A methionine sits exposed on one of this target's helices, an oily, flexible side chain with lysines and acids close by. An antibody that covers it must bury grease and satisfy charge within a few ångströms. The target is a FAS1 domain-containing protein from Desulfuromonadales, and the binder is an antibody Fv, one heavy and one light variable domain. Every structure and outcome below was computed by a prediction model; none has been tested in the laboratory.

Target: MSDIMETIAADDSLKILAKVIEVVGFSERLKGPGPFTFFAPNEEAFSKRNMDELLKDIDKLKTKLEYHLVSGSNLQATLDVRTIDSLITECGKSLSVYLDENEIMIDNAHIVQGDIECSNGVIHIVDNVFIPAHSGWYETTA
Starting design, the first parent: VH: DVQLQESGPSLVKPSQTLSLTCSVTGDSIGSGKLSWIRKFPGNRLEYMGFVFADFFDDYNPSLKSRISITRDTSKNQYYLDLNSVTTEDTATYYCANGGGRYWGQGTLVTVSA VL: DIVLTQSPATLSVTPGNSVSLSCRASQSVYRNLHWYQQKSHESPRLLIKYATRRISGIPSRFSGSGSGTDFTLSINSVETEDFGMYFCQQSRSSPRTFGGGTKLEIK

Here is the predicted structure of the unmutated complex.
Amino acid sequence: MSDIMETIAADDSLKILAKVIEVVGFSERLKGPGPFTFFAPNEEAFSKRNMDELLKDIDKLKTKLEYHLVSGSNLQATLDVRTIDSLITECGKSLSVYLDENEIMIDNAHIVQGDIECSNGVIHIVDNVFIPAHSGWYETTA
Amino acid sequence: DVQLQESGPSLVKPSQTLSLTCSVTGDSIGSGKLSWIRKFPGNRLEYMGFVFADFFDDYNPSLKSRISITRDTSKNQYYLDLNSVTTEDTATYYCANGGGRYWGQGTLVTVSA
Amino acid sequence: DIVLTQSPATLSVTPGNSVSLSCRASQSVYRNLHWYQQKSHESPRLLIKYATRRISGIPSRFSGSGSGTDFTLSINSVETEDFGMYFCQQSRSSPRTFGGGTKLEIK
Repeated sequence: MSDIMETIAADDSLKILAKVIEVVGFSERLKGPGPFTFFAPNEEAFSKRNMDELLKDIDKLKTKLEYHLVSGSNLQATLDVRTIDSLITECGKSLSVYLDENEIMIDNAHIVQGDIECSNGVIHIVDNVFIPAHSGWYETTA
Repeated sequence: DVQLQESGPSLVKPSQTLSLTCSVTGDSIGSGKLSWIRKFPGNRLEYMGFVFADFFDDYNPSLKSRISITRDTSKNQYYLDLNSVTTEDTATYYCANGGGRYWGQGTLVTVSA
Repeated sequence: DIVLTQSPATLSVTPGNSVSLSCRASQSVYRNLHWYQQKSHESPRLLIKYATRRISGIPSRFSGSGSGTDFTLSINSVETEDFGMYFCQQSRSSPRTFGGGTKLEIK
């Protein structure tokens, strides 16, 4: 059974993500022991973003990828919103989990293909790139 | 809203390069993916390829090294170049963005001697 | 290349009746299957993304189902504006491919 990184590399719908992972140097983390839940933005997810702007700050782009990674659990795509309303991510910030018109939303995204089993976790392919909330607010109030 | 429009010659001779422009309004060219799709006589659609900024491209292997998609961010334009055309390249050419939500009106290109 | 086979090639229907259009993939595309409508002299119009997700502004009489290799576009109570070509398209594997289309026409 392939690990998360091997699985991403083999999925043609995730080729943009695979290249982003390489550019920011995130491969070794995704090959780690887990268990991980990784929300993998597909090519549509990246098409909603300004890639020229994302590439200007590789460290910030890496933090955005860390926002897609939940350590310590192997979460199912049918997250129980009665008991789970947020997920703590690798970057230290939480993702909101809620229902919108009877569909599970994670931050700003739908799961388009869930429960992809890997040797060190699970992948859920999502249709948007997550955005850390309030990232610049505290800088202006100081 | 995003609007797309194809422009270029309607007639190209065999062995020449077909060159088309996709003009994008209502959004920045650097924010998204741009695809080229063509429709042959007989209603067969072919996905020719796409580019994603200067970061990634994916071309249909059937077009091999004949195809190139480029952009000029200062003009909000994308360009399709298809080299060494034959009569089998006669089709209506579309550019598309937004994961297929936005399409140009299409431009018919006839390849004929 | 993943081949998408649409059936039937032509479907004749009286307005008000319901229809189902089939798309079968030569190998699994998971849910990466999308449906387009194209009327005469118009550009393709995206109806359904990821097998089941209706695009904003598309009437609720359109619905999609399926995963893997077998997909269906359903139109409940066909209206006269619905006649035209319908294409499925997969985005799971490069190159992306379209089905051959189903022509929906008035009976």

Numbering runs sequentially along each chain. The methionine is the target's M51. In the starting model, heavy F52, A53 and F55, all in CDR-H2, lay against it, and F55 also reached the target's K19, V20, V23 and L55. Heavy F56 covered K15 and I16. The light chain worked mostly by polarity and charge, meeting the target's acids E43, E44, E103, D11 and D127 and the loop around H110 to Q113. Each variant below was built on the parent of the moment.

## Variant 1: light chain, R to H at position 53

Light R53, in CDR-L2, formed salt bridges with the target's E103 and D127 and lay against H110. With histidine there, the complex was predicted to form far less readily than the parent's, so the parent stayed. The model gave no dependable placement, hence no new contacts to read. Histidine is shorter and mostly uncharged at neutral pH, so weaker pairing with the two acids is a likely cause.

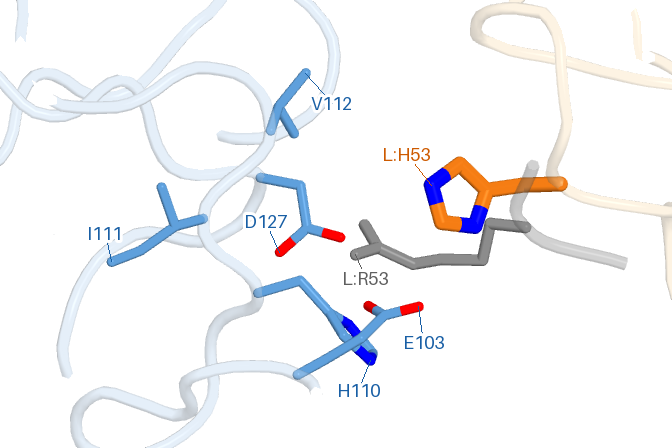
Light-chain R to H at position 53, with the old side chain in gray, the new one in orange and target residues E103, H110, I111, V112 and D127 in blue. Dashes in these pictures mark polar contacts in a single prediction; only those that persist from model to model count as bonds in the text.

## Variant 2: light chain, Y to D at position 50

Light Y50, also in CDR-L2, hydrogen-bonded to the target's N42 and E44 and rested on E44 and V112. The aspartate variant was predicted to bind far less avidly than the parent, which was kept. Again no trustworthy pose emerged. The substitution removed an aromatic ring and put an acid near the acidic E44, a plausible source of trouble.

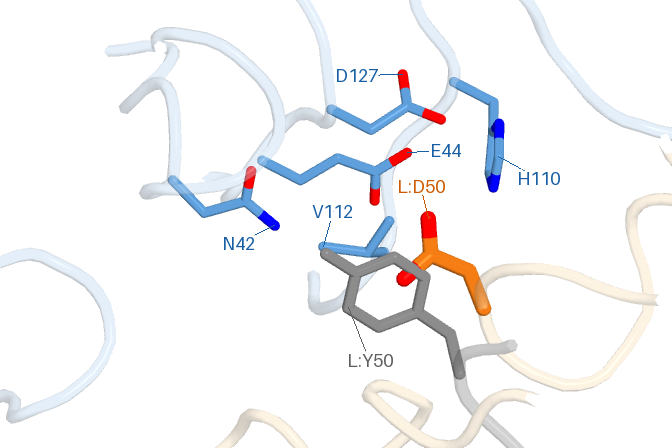
Light-chain Y to D at position 50, near target residues N42, E44, H110, V112 and D127.

## Variant 3: heavy chain, F to D at position 56

Heavy F56, in CDR-H2, covered the target's K15 and I16. Substituting aspartate put predicted binding far down against the parent, and the phenylalanine was retained. The model could not place this complex reliably. An acid might have paired with K15, but it offers I16 no greasy surface, and that loss probably mattered more.

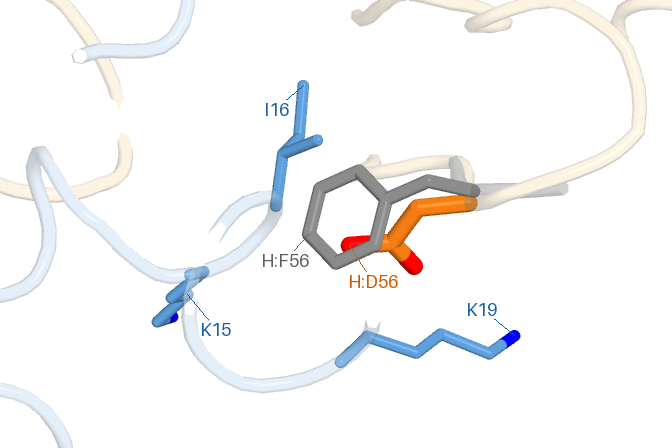
Heavy-chain F to D at position 56, the variant laid onto the earlier design's pose, near target residues K15, I16 and K19.

## Variant 4: heavy chain, F to W at position 55

Heavy F55, in CDR-H2, sat among the target's K19, V20, V23, M51 and L55, and its backbone hydrogen-bonded to K19. When tryptophan was modeled there, the complex was strongly destabilized by prediction, and the parent stood. No settled pose was available to inspect. Tryptophan is still aromatic and greasy but larger, so crowding is a reasonable inference.

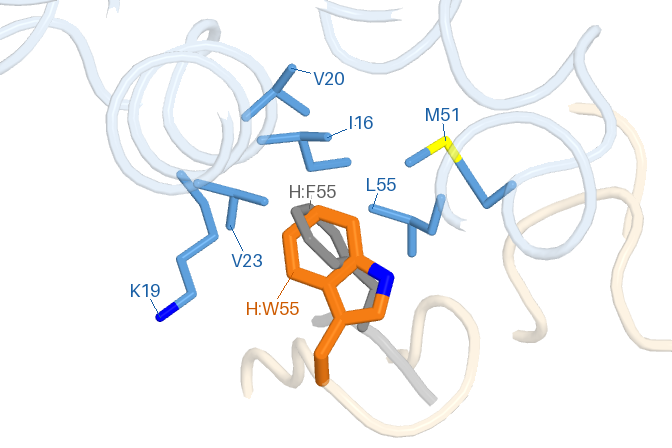
Heavy-chain F to W at position 55, near target residues I16, K19, V20, V23, M51 and L55.

## Variant 5: light chain, S to A at position 93

Light S93, in CDR-L3, only grazed the target's D12. With alanine introduced, the predicted affinity held steady, and the serine was kept. A93 grazed D12 just as lightly, while light Y50 now also touched D127. The serine hydroxyl had made no hydrogen bond to the target, so little was lost with it.

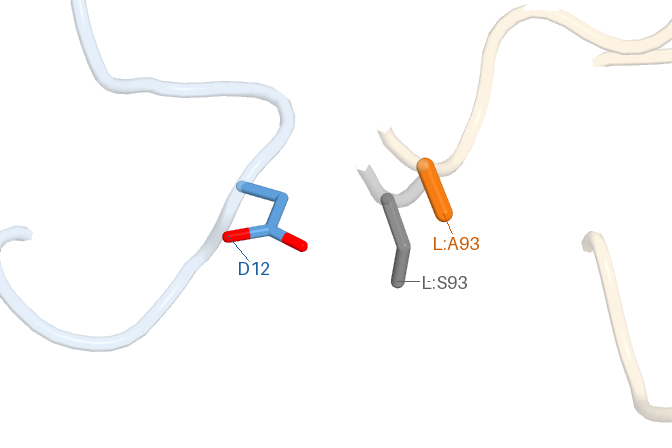
Light-chain S to A at position 93, near target residue D12.

## Variant 6: heavy chain, S to D at position 31

Heavy S31, in CDR-H1, brushed the target's S47, R49 and N50. In the presence of aspartate, predicted binding appeared essentially unaffected, and the parent carried on. D31 lay against N50, and light R31 gained a salt bridge with E103. D31 itself formed no salt bridge with R49, which may be why the added charge brought no clear benefit.

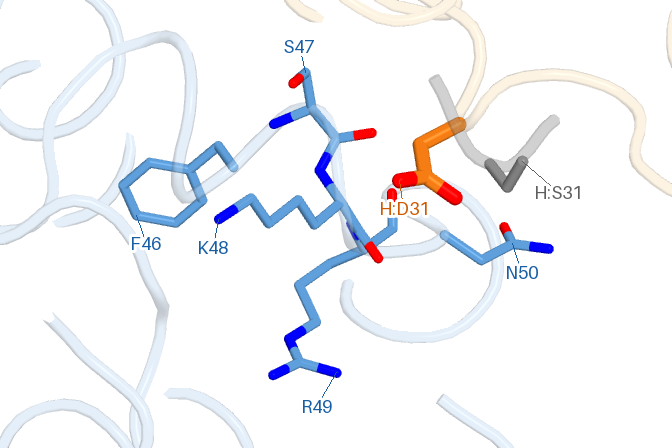
Heavy-chain S to D at position 31, near target residues F46, S47, K48, R49 and N50.

## Variant 7: heavy chain, K to Y at position 33, with light chain, S to T at position 91

Two substitutions came together. Heavy K33, in CDR-H1, lay on the target's S47; light S91, in CDR-L3, just met S13. The double variant's complex was predicted to form more readily than the parent's, so both substitutions were carried forward. Y33 reached I16 and S47 and hydrogen-bonded to E43, while T91 paired with S13, backbone to backbone. Around them, heavy F56 moved from I16 to K19, and heavy D58 gained a salt bridge with K15. Tyrosine can offer both a ring and a hydroxyl, which suits a site mixing I16 with E43, but the pair cannot be credited separately.

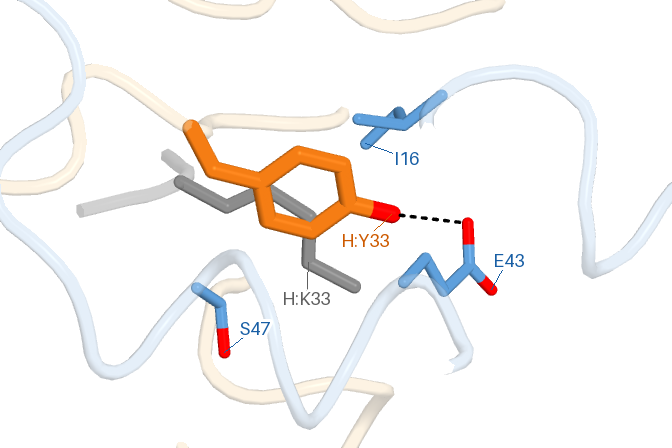
Heavy-chain K to Y at position 33, near target residues I16, E43 and S47.

## Variant 8: heavy chain, G to Y at position 98

Heavy G98, in CDR-H3, barely met the target's S47. The tyrosine variant was predicted to bind about as well as the new parent, so the glycine stayed. Y98 lay on E43, E44 and S47 and hydrogen-bonded to E43, but heavy Y33 lost its own hydrogen bond to that residue. Contacts seem to have been partly exchanged rather than simply added.

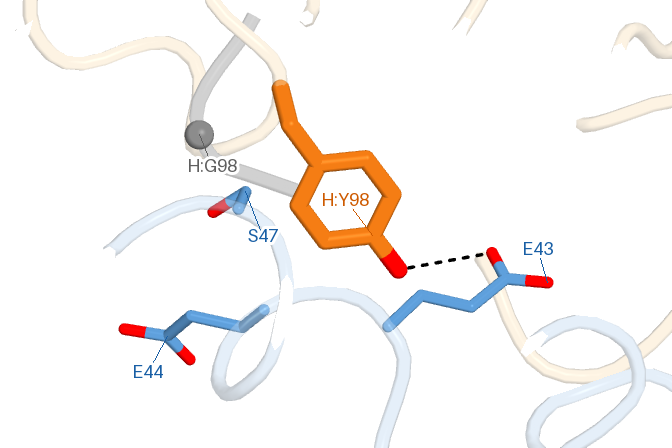
Heavy-chain G to Y at position 98, near target residues E43, E44 and S47.

## Variant 9: heavy chain, Y to R at position 33, with light chain, Y to R at position 50

In the parent, heavy Y33 touched the target's I16 and S47 and hydrogen-bonded to E43; light Y50 hydrogen-bonded to N42 and covered V112. With arginine at both positions, predicted binding was far down against the parent, and both tyrosines were kept. Light R50 made salt bridges with E44 and D127, yet heavy R33 hardly met E43 and the whole pose shifted. Two aromatic rings were lost at once, which the new charge pairs apparently did not repay; the share of each is unknown.

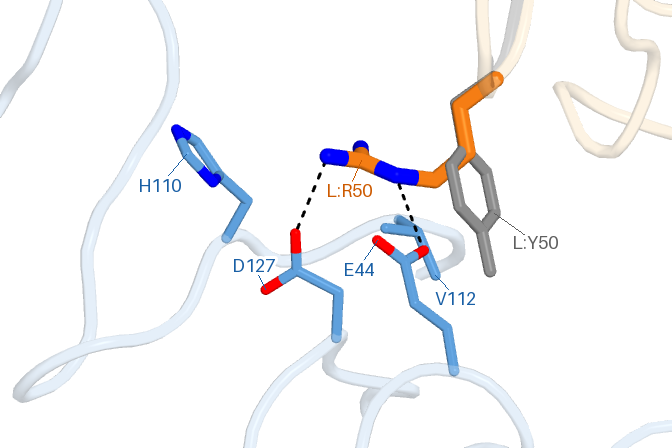
Light-chain Y to R at position 50, the old binder laid onto the new pose, near target residues E44, H110, V112 and D127.

## Variant 10: heavy chain, F to L at position 56

Heavy F56 now lay on the target's K15 and K19. When leucine was modeled in its place, the complex was stabilized by prediction, and L56 joined the parent. It covered K15 and I16. Elsewhere, light R92 exchanged a hydrogen bond to the backbone of A10 for a salt bridge with D11. Leucine keeps the greasy character that aspartate lacked here, in a smaller shape that may suit I16.

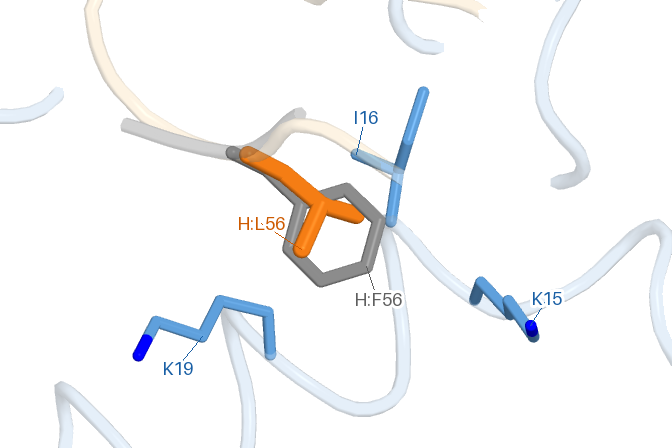
Heavy-chain F to L at position 56, near target residues K15, I16 and K19.

## Variant 11: heavy chain, G to S at position 30

Heavy G30, in CDR-H1, had no steady contact with the target. With serine introduced, the predicted affinity held about level, and the glycine remained. S30 hydrogen-bonded to N50, and heavy F50 reached I16. One polar contact at the edge may have been offset by the cost of removing water.

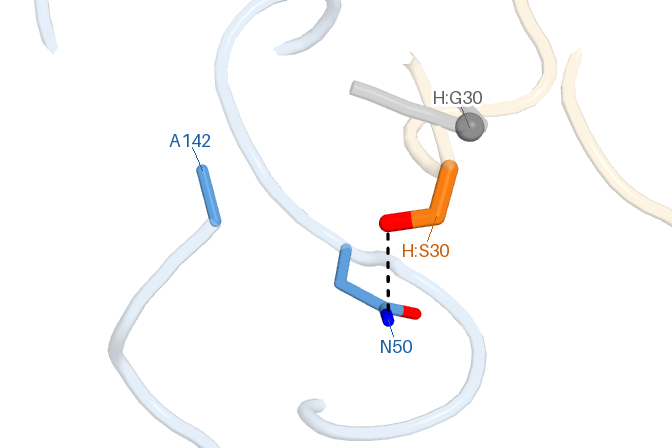
Heavy-chain G to S at position 30, near target residues N50 and A142.

## Variant 12: heavy chain, Y to K at position 33, with light chain, T to S at position 91

This variant restored the starting residues at both positions. Heavy Y33 hydrogen-bonded to the target's E43 and lay on E43 and S47; light T91 held its backbone pairing with S13. In the presence of both substitutions, predicted binding appeared diminished, so Y33 and T91 stayed. K33 formed a salt bridge with E43, and S91 kept the backbone pairing. The lost tyrosine ring is the likelier culprit, though the two changes were not separated.

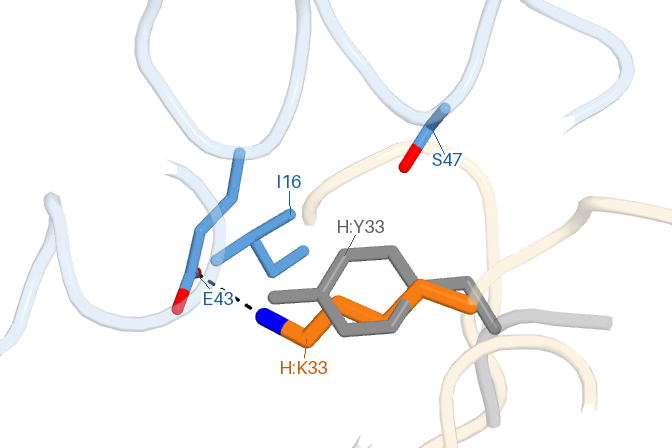
Heavy-chain Y to K at position 33, near target residues I16, E43 and S47.

## Variant 13: heavy chain, S to R at position 31

Heavy S31 lay on the target's S47. The arginine variant's complex was predicted to form about as readily as the parent's, and the serine was retained. R31 merely skimmed S47. Light R53 gained a hydrogen bond to the backbone of I111, while light R31 lost its backbone hydrogen bond to Q113. The new charge found no acidic partner, consistent with the flat result.

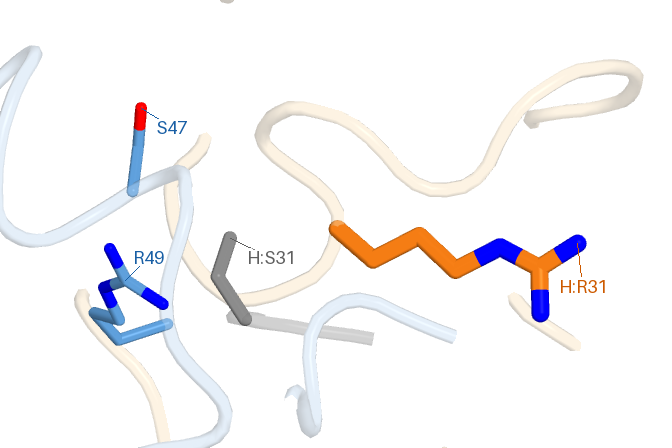
Heavy-chain S to R at position 31, near target residues S47 and R49.

## Variant 14: heavy chain, F to I at position 55

Heavy F55 still touched the target's K19, V20, V23, M51 and L55. The isoleucine variant was predicted to bind more avidly than the parent, and I55 was carried forward. I55 itself touched only K19 and L55, but the backbone of heavy G30 now hydrogen-bonded to the backbones of M51 and D52, and heavy F50 reached I16. A smaller greasy side chain may have let the neighboring loops settle closer.

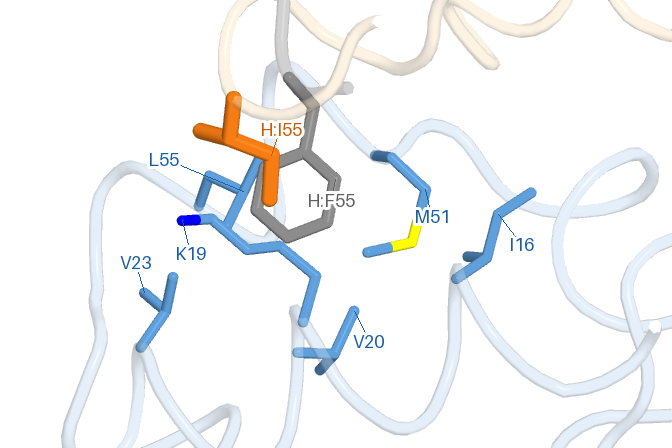
Heavy-chain F to I at position 55, near target residues I16, K19, V20, V23, M51 and L55.

## Variant 15: heavy chain, F to Q at position 50, with light chain, R to Q at position 92

Heavy F50, in CDR-H2, covered the target's I16. Light R92, in CDR-L3, lay on A10 and paired with D12, backbone to backbone. With glutamine at both positions, predicted binding was far down against the parent, which was kept. Q50 scarcely met E43, Q92 only skimmed D11, D12, S13 and Q113, and G30's backbone bonds to M51 and D52 were lost. Glutamine brings neither phenylalanine's grease nor arginine's charge, but the damage cannot be apportioned.

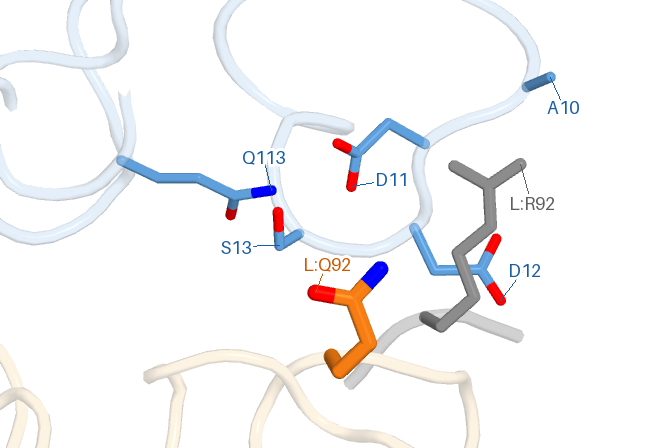
Light-chain R to Q at position 92, near target residues A10, D11, D12, S13 and Q113.

## Variant 16: heavy chain, D to N at position 58

Heavy D58, in CDR-H2, formed a salt bridge with the target's K15 but also sat close to the like-charged D12. When asparagine was modeled, the complex was predicted to be essentially unaffected, and the aspartate stayed. N58 still lay on K15 and hydrogen-bonded to it. Losing the attraction to K15 and the repulsion from D12 together may have roughly balanced.

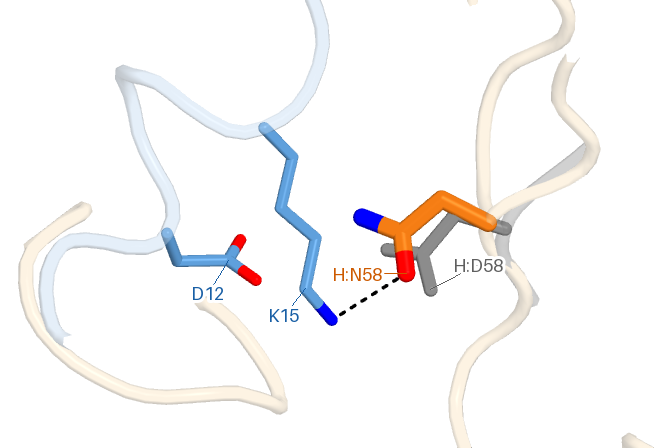
Heavy-chain D to N at position 58, near target residues D12 and K15.

## Variant 17: light chain, R to Y at position 92

Light R92 still lay on the target's A10 and held its backbone pairing with D12. With tyrosine introduced, the predicted affinity fell, and the arginine was kept. Y92 only grazed D12, S13 and Q113, though light R53 gained a hydrogen bond to H110. Tyrosine lacks the positive charge that suits a loop containing D11 and D12. Here position 92 was changed alone, so the loss belongs to it.

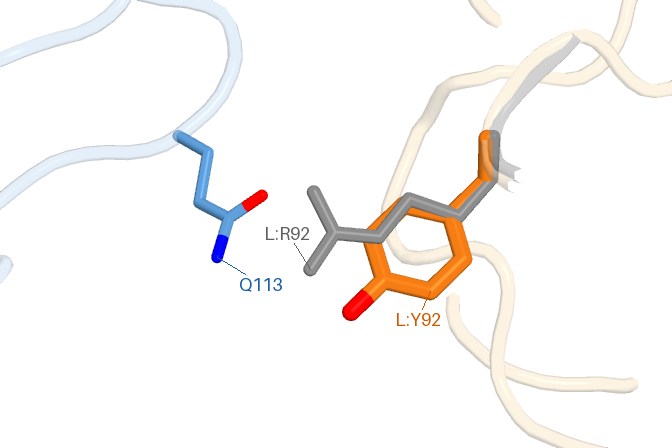
Light-chain R to Y at position 92, the old binder laid onto the new pose, near target residue Q113.

## The final design

The best design was the parent left standing after the last variant. It carried heavy Y33, I55 and L56 and light T91, and was predicted to bind far better than the starting design.

Final design: VH: DVQLQESGPSLVKPSQTLSLTCSVTGDSIGSGYLSWIRKFPGNRLEYMGFVFADILDDYNPSLKSRISITRDTSKNQYYLDLNSVTTEDTATYYCANGGGRYWGQGTLVTVSA VL: DIVLTQSPATLSVTPGNSVSLSCRASQSVYRNLHWYQQKSHESPRLLIKYATRRISGIPSRFSGSGSGTDFTLSINSVETEDFGMYFCQQTRSSPRTFGGGTKLEIK

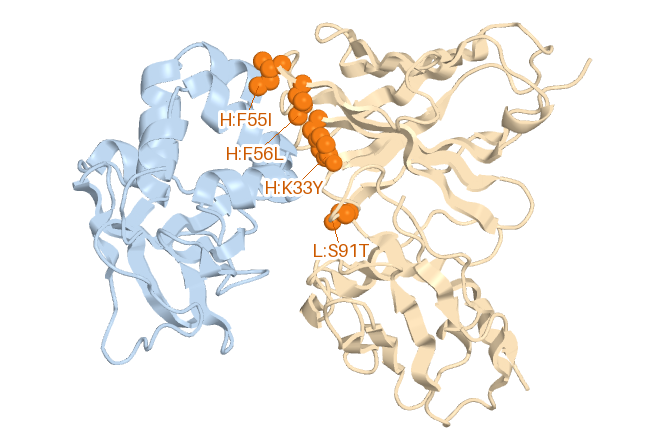
The whole final complex, with the target in pale blue, the binder in pale orange, and the side chains that differ from the start as orange spheres.

## What this target wants from a binder

The predictions favor a compact, greasy heavy-chain CDR-H2 against the target's helices. At position 55, isoleucine did better than phenylalanine and tryptophan far worse, so moderate size seems best beside K19 and L55. At position 56, leucine beat phenylalanine and aspartate failed badly, which points to a greasy side chain over K15 and I16. Heavy F50 covers I16 and looks worth keeping, though it was tested only alongside another change.

Heavy position 33 appears to want tyrosine, near I16 and E43. Lysine and arginine there both accompanied losses, but always with a second substitution, so this remains a likely reading. Light T91 shares that doubt.

On the light chain, the predictions favor arginine at 53, facing E103, and at 92, beside A10 and D12. Tyrosine at 50 looks valuable near N42 and V112: aspartate was strongly disfavored, while arginine was tried only in a pair.

Heavy positions 30, 31, 58 and 98 and light position 93 tolerated the changes tried, with little predicted gain. The things to avoid are extra bulk at heavy 55, an acid at heavy 56 or light 50, and the loss of arginine at light 53 or 92. A new hydrogen bond or salt bridge alone was no guarantee of better predicted binding.